# Editing a minibinder against a CoA-binding protein

The target is a CoA-binding protein from an Acidimicrobiia bacterium.

Target sequence: MRDLLKDKQTSVAVVGATDSPGKYGGIIYRFLKKKGYVVWAVNPNTETVDGDPAQPHLEDLPSQPDIIDFVVPADVGKVVAEEVIELGWDNVWLQPGAESPDLIDVLRETGISTIHDDCIMVQVNQIPG

Starting binder sequence: QPTVGEVFEELLEEAKSDKQEDAVYDYFLKKYPKFSIYVGKKLTDEKYQKIKKEVEEIMKALQ

The two are predicted to dock like this:
């Protein structure tokens, strides 16, 4: 999964993207967009993020994202993970503080590639360019 | 008392070039490697002023 960040054509769905000031979901969204990735906002509580349309659910996205980045509390993340499983999608990245043992176990027992306890922005920032 | 995330966005808004923006990102990601855990934490006035001074000095050097 981390090697996908070397390709700027990589699509990232940011679950919990928002324009609310000082929120990590907005900081990640704008950072990945600035770095040139294809970025999609998933949040049922807002219509736009950084001037782009936000979709309420993963199924509303244009296609399967290469990475599904979770920036929500773990109880919200469990609901979204059920949608990932139903869609048959893969590559979930749980930001530090978005994970719980239960959520990690459900994703991995289903066979979904899962990163946790690692900041996607730190990984991207270490890539030249 | 502003949060880490609020100070980050304040300083990012002060940046006037890509180089200055990159410096803001680099400073915060090196200082807070698990940024998502810290983004909501409130800063003391002392820590806020120190971060603001250090980042603004870096950005000024990149003008």
């Amino acid at each position: 999964m981390r090697d996908l960040l070397k390709d700027k054509q990589t699509s990232v769905a940011v679950v919990g993207a928002t324009d609310s000031p000082g929120k990590y979901g907005g900081i990640i969204y704008r950072f990945l967009k600035k770095k040139g990735y294809v970025v999609w906002a998933v949040n049922p509580n807002t219509e736009t993020v950084d001037g782009d349309p936000a979709q309420p659910h993963l199924e509303d996205l244009p296609s399967q994202p290469d990475i599904i980045d979770f920036v929500v509390p773990a109880d919200v993340g469990k609901v979204v993970a059920e949608e990932v499983i139903e869609l048959g999608w893969d590559n979930v990245w749980l930001q530090p503080g978005a994970e719980s043992p239960d959520l990690i176990d459900v994703l991995r027992e289903t066979g979904i590639s899962t990163i946790h306890d690692d900041c996607i922005m730190v990984q991207v920032n270490q890539i030249p360019g | 008392q502003p949060t880490v995330g609020e100070v980050f966005e304040e300083l990012l808004e002060e940046a006037k070039s890509d180089k200055q923006e990159d410096a803001v990102y680099d400073y915060f990601l090196k200082k807070y490697p698990k940024f998502s855990i810290y983004v909501g934490k409130k800063l003391t006035d002392e820590k806020y002023q120190k971060i603001k001074k250090e980042v603004e000095e870096i950005m000024k050097a990149l003008q």

Every structure here is computed, and every statement about binding comes from a prediction of the interface, not from a measurement.

## The helices and their charged side chains

The first mutant carries Glu57→Asp in binder helix 3, and predicted affinity is essentially unchanged. Neither side chain makes a lasting contact with the target, so shortening it while keeping the charge probably matters little to the interface. The starting design remains the baseline.

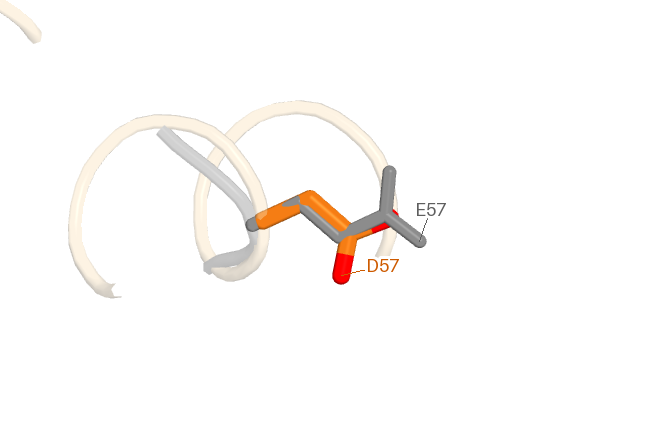
Binder Glu57→Asp, with the old side chain gray and the new one orange; target residues, blue in close-ups, are too distant to appear here. The close-ups each come from a single predicted structure, whose polar contacts are dashed; the discussion ignores those that don't recur across predictions.

With Glu9→Ala in binder helix 1, predicted affinity falls sharply. The glutamate forms a salt bridge with target Arg30, hydrogen-bonds to the backbone of target Gly22 and lies against target Ile27. Alanine only grazes Gly22. Losing both polar interactions is the likely cost, and new hydrogen bonds from binder Tyr25 to the target backbone do not make up for it.

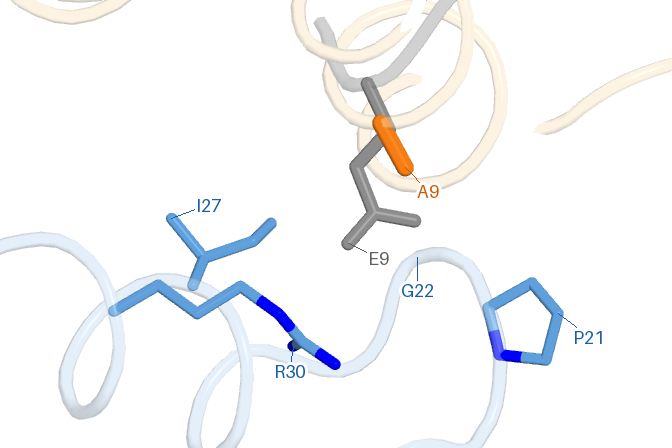
Binder Glu9→Ala beside target Pro21, Gly22, Ile27 and Arg30.

## The loop and the neighboring helix faces

Lys34→Phe in the binder loop gives a mutant predicted to bind much more weakly. The lysine rests against target Pro96 and pairs with the negative charge of target Asp117. Phenylalanine touches both residues but cannot form the salt bridge, which suggests that contact alone is a poor substitute for complementary charge here.

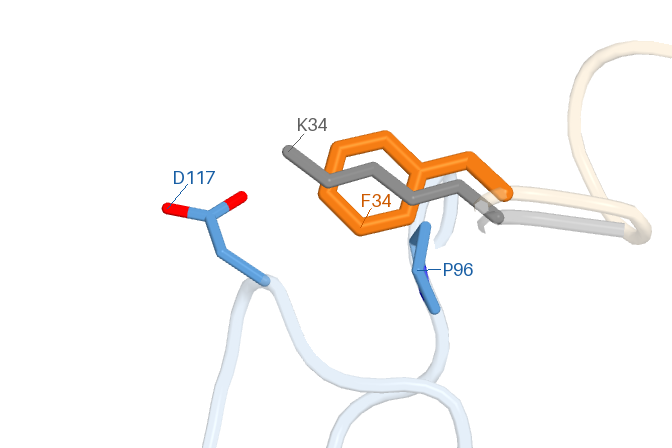
Binder Lys34→Phe with target Pro96 and Asp117.

Tyr25→Phe in binder helix 2 sends computed binding far down. Tyrosine sits against target Phe31, Lys34 and Met121. Without its hydroxyl, the ring keeps Phe31 and Met121, leaves Lys34, and meets target Val122 and Asn125. This suggests that the helix settles differently, although the contacts do not clearly account for so large a loss.

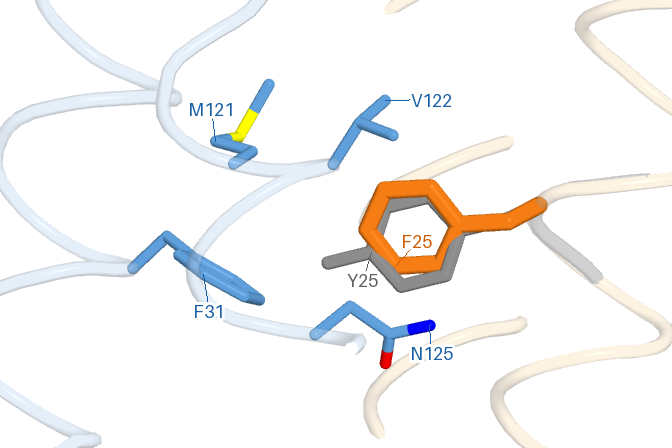
Binder Tyr25→Phe, with the old binder overlaid on the new pose, near target Phe31, Met121, Val122 and Asn125.

Ser36→Gly in the binder loop makes the design more likely to bind, by the model. Serine contacts target Tyr24 and hydrogen-bonds to the backbone of target Pro96, whereas glycine only brushes them. Nearby, binder Lys34 adds packing against target Asp117, and binder Phe35 reaches target Met121. Binder Tyr25 and Leu29 lose touch with target Met121 and Asn125, respectively. A smaller, more flexible residue may let the loop seat its other side chains better. This mutant becomes the baseline.

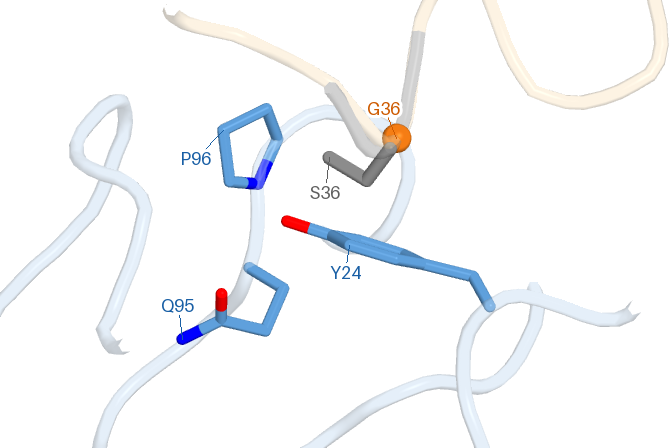
Binder Ser36→Gly alongside target Tyr24, Gln95 and Pro96.

Glu9→Asp in binder helix 1 leaves computed binding about level. The shorter acid gives up contact with target Ile27 but still reaches both the Gly22 backbone and Arg30 of the target. Set beside the alanine mutant, this points to the carboxylate as the useful part of the side chain. The baseline keeps Glu9.

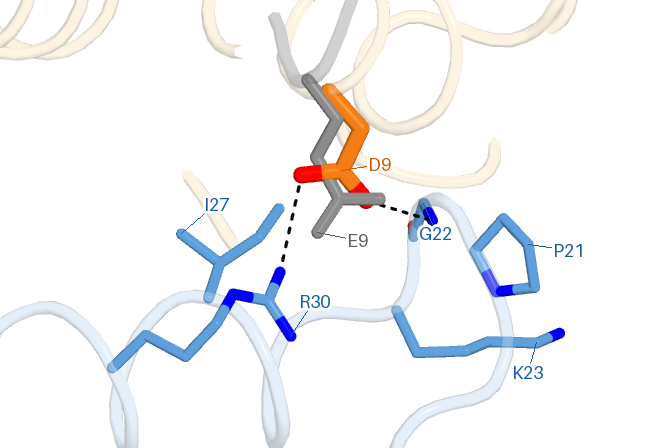
Binder Glu9→Asp among target Pro21, Gly22, Lys23, Ile27 and Arg30.

For Gly36→Tyr in the binder loop, predicted affinity falls steeply. Where glycine makes only glancing contact, tyrosine presses against target Tyr24, Pro96 and Cys119. Meanwhile, binder Lys34 loses its packing against target Pro96 and Asp117. The bulky ring appears to win its contacts at the expense of the surrounding loop's fit.

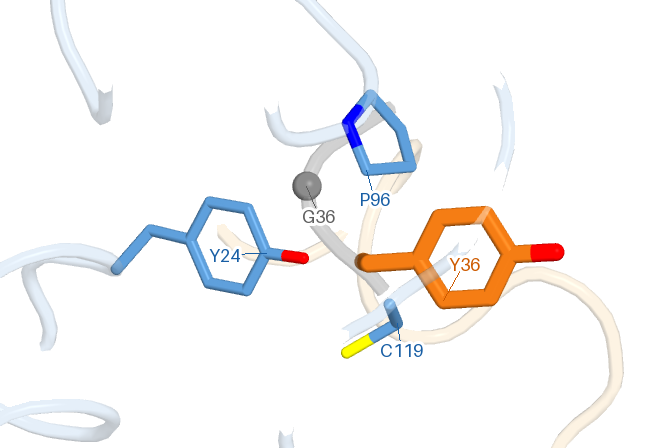
Binder Gly36→Tyr with target Tyr24, Pro96 and Cys119.

The Leu29→Trp mutant, edited in binder helix 2, is predicted to bind more weakly. Leucine covers target Met121 and Val122, and tryptophan extends that footprint to target Phe31 and Asn125. However, target Lys34 loses its salt bridge with binder Asp22 and its contact with binder Tyr25, while binder Phe35 leaves target Met121. Making room for the large indole ring may disturb these neighbors.

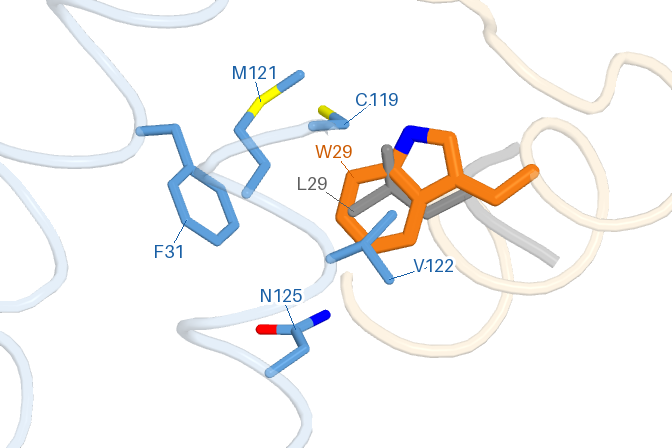
Binder Leu29→Trp near target Phe31, Cys119, Met121, Val122 and Asn125.

With Ile37→Leu in the binder loop, predicted affinity rises. Both side chains lie against target Pro96, so the contacts do not explain the gain. Leucine is the same size but branches farther from the backbone, which could suit the loop's conformation or the surface of the proline ring. Leu37 joins Gly36 in the baseline.

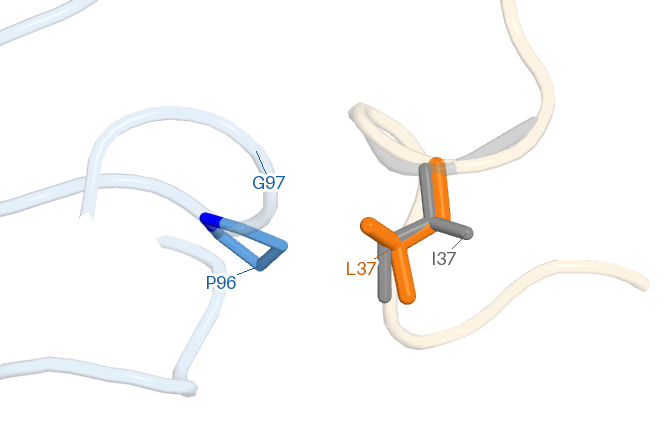
Binder Ile37→Leu next to target Pro96 and Gly97.

## Around target Arg30, Met121 and Pro96

Glu9→Pro in binder helix 1 leaves the design far less likely to bind, by the model. Proline retains contact with target Ile27 but loses the bonds to target Gly22 and Arg30. A hydrogen bond between binder Asp26 and target Asn125 also disappears. The missing carboxylate is again a plausible cause, and proline, which has no backbone amide hydrogen, may also strain the helix.

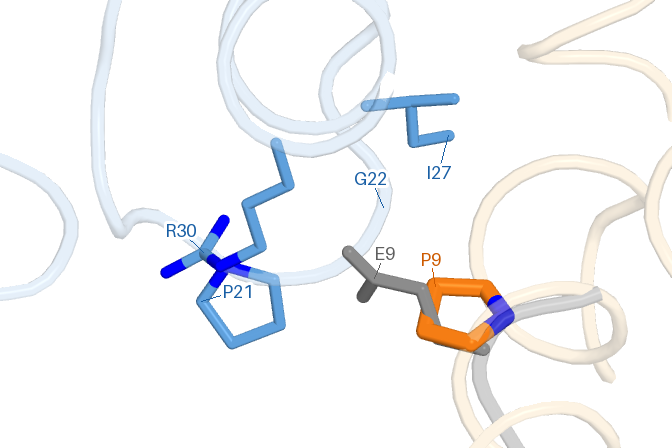
Binder Glu9→Pro with target Pro21, Gly22, Ile27 and Arg30.

At the same binder position, Glu9→Tyr makes computed binding go down. The ring leans on target Pro21 and Gly22 in place of the glutamate's interactions. Binder Glu13 takes over pairing with target Arg30, and binder Asp18 bonds to target Lys34, though binder Tyr25 and Phe35 lose some packing. The substitute interactions may explain why the loss is smaller than with alanine or proline.

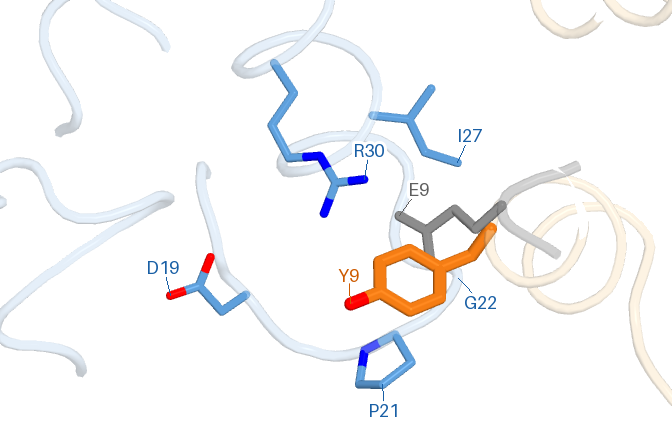
Binder Glu9→Tyr amid target Asp19, Pro21, Gly22, Ile27 and Arg30.

Leu29→Met in binder helix 2 brings a large fall in predicted affinity. Methionine touches target Met121 and Val122 just as leucine does, and the only contact lost is between binder Tyr25 and target Lys34. That hardly explains the size of the effect. Leucine's compact, branched shape may fit this hydrophobic patch better than a flexible, unbranched chain.

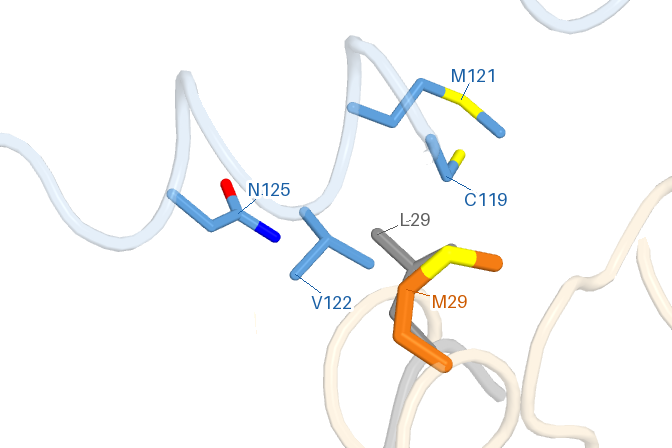
Binder Leu29→Met beside target Cys119, Met121, Val122 and Asn125.

The Asp18→Tyr mutant, also edited in binder helix 2, is predicted to bind about as tightly as the baseline. The aspartate forms a salt bridge with target Lys34 in the starting design but only skims it in the current baseline, and tyrosine finds no stable partner. There seems to be little to lose here, and Asp18 stays.

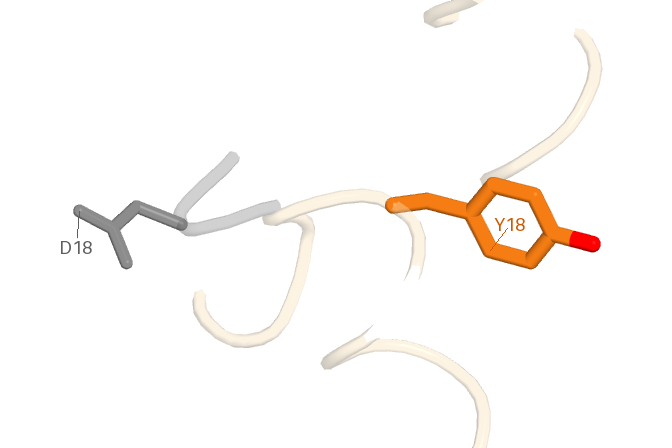
Binder Asp18→Tyr, with the old binder overlaid on the new pose and no target residue near enough to draw.

After Gly36→Pro in the binder loop, computed binding goes down. Proline makes fuller contact than glycine, touching target Tyr24, Pro96 and Cys119, and binder helix 2 gains contacts too. Yet binder Phe35 loses the contact with target Met121 that arrived with glycine. Serine, tyrosine and proline all touch the target more than glycine and all fare worse, suggesting that this position needs minimal bulk or backbone freedom.

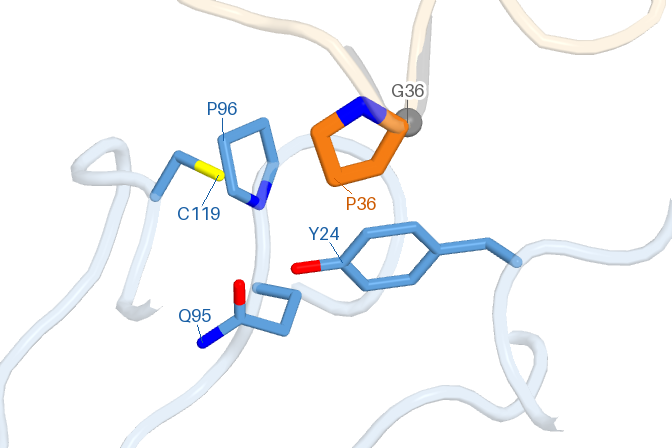
Binder Gly36→Pro near target Tyr24, Gln95, Pro96 and Cys119.

## The binder helices against the target helices

Phe8→Leu in binder helix 1 yields a mutant predicted to bind more tightly. Old and new side chains both rest on target Ile27, so the contacts offer no clear reason. The smaller aliphatic group may fit more comfortably against the isoleucine while keeping the contact hydrophobic. Leu8 is carried forward with Gly36 and Leu37.

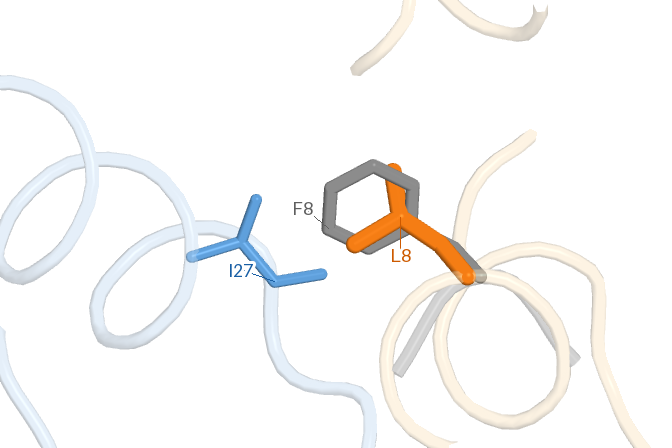
Binder Phe8→Leu next to target Ile27.

Glu21→Lys reverses a charge in binder helix 2, and predicted affinity holds roughly steady. The new side chain still lies along target Lys34, but the salt bridge is gone, and binder Tyr25 also loses touch with that residue. This ion pair seems dispensable, perhaps because binder Asp22 offers another negative charge nearby. The baseline retains Glu21.

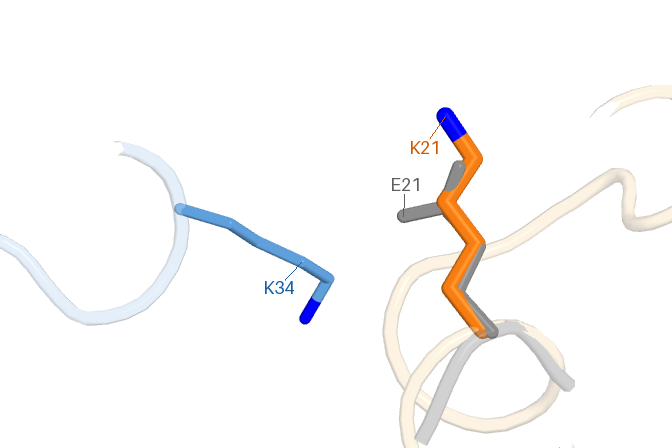
Binder Glu21→Lys with target Lys34.

With Tyr25→Met in binder helix 2, computed binding scarcely moves. In this baseline the tyrosine contacts target Phe31 and Lys34, while methionine contacts target Phe31 and Met121. Neither the ring nor the hydroxyl appears essential, so the earlier loss with phenylalanine cannot simply be blamed on the missing hydroxyl. Methionine may adapt better than a rigid ring, though the two edits are made on different baselines. Tyr25 stays.

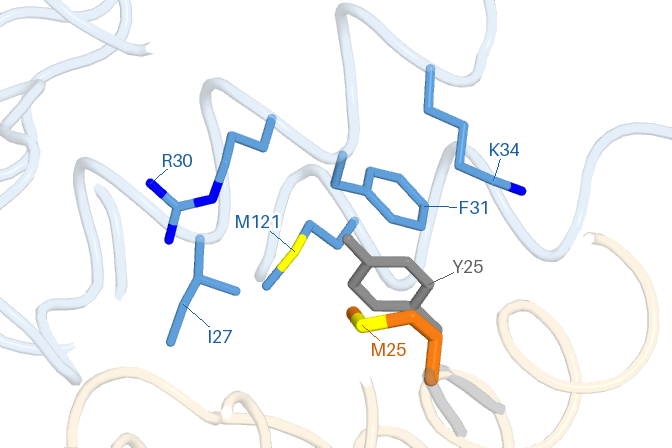
Binder Tyr25→Met among target Ile27, Arg30, Phe31, Lys34 and Met121.

The Leu29→Ser edit in binder helix 2 produces a mutant predicted to bind far more weakly. Serine keeps contact with target Val122 and adds a hydrogen bond to target Asn125, but no longer reaches target Met121. The polar bond apparently cannot replace leucine's hydrophobic fit. Since tryptophan and methionine also do worse, shape probably matters as well as hydrophobicity.

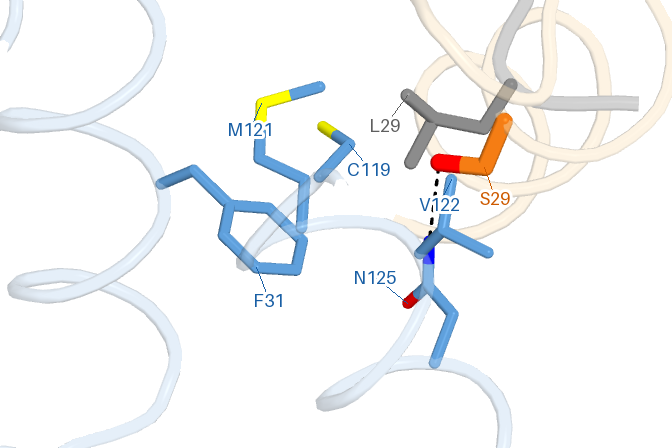
Binder Leu29→Ser alongside target Phe31, Cys119, Met121, Val122 and Asn125.

## The whole interface

The best design combines Phe8→Leu, Ser36→Gly and Ile37→Leu. It is predicted to bind much more tightly than the starting design, and its interface is modelled with confidence.

Final binder sequence: QPTVGEVLEELLEEAKSDKQEDAVYDYFLKKYPKFGLYVGKKLTDEKYQKIKKEVEEIMKALQ

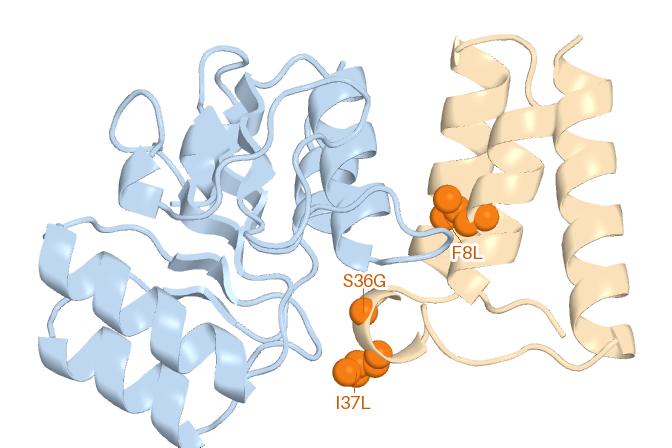
The final complex, with the target pale blue, the binder pale orange and the side chains that differ from the start as orange spheres.

The predictions favor charged anchors alongside a closely fitted hydrophobic surface. Binder position 9 does best with an acid, Glu or Asp, that reaches target Arg30 and the Gly22 backbone. At binder position 34, lysine paired with target Asp117 is strongly preferred to phenylalanine.

Leucine is the favored residue among those tried at binder position 8 against target Ile27, at 29 against target Met121 and Val122, and at 37 against target Pro96. Binder position 25 accepts tyrosine or methionine against target Phe31, and binder position 36 does best as glycine. Binder Phe35 and Val39 cover target Tyr24, and binder Asp22 and Asp26 add polar bonds, but their importance is untested. Binder positions 18, 21 and 57 each tolerate the one edit tried.

The predictions argue against removing the binder's charge at 9 or 34, placing phenylalanine at 25, adding bulk or rigidity at 36, or exchanging Leu29 for a larger, more flexible or polar residue. They also caution against judging a side chain by how much of the target it touches, since its new contacts can come with the loss of its neighbors'.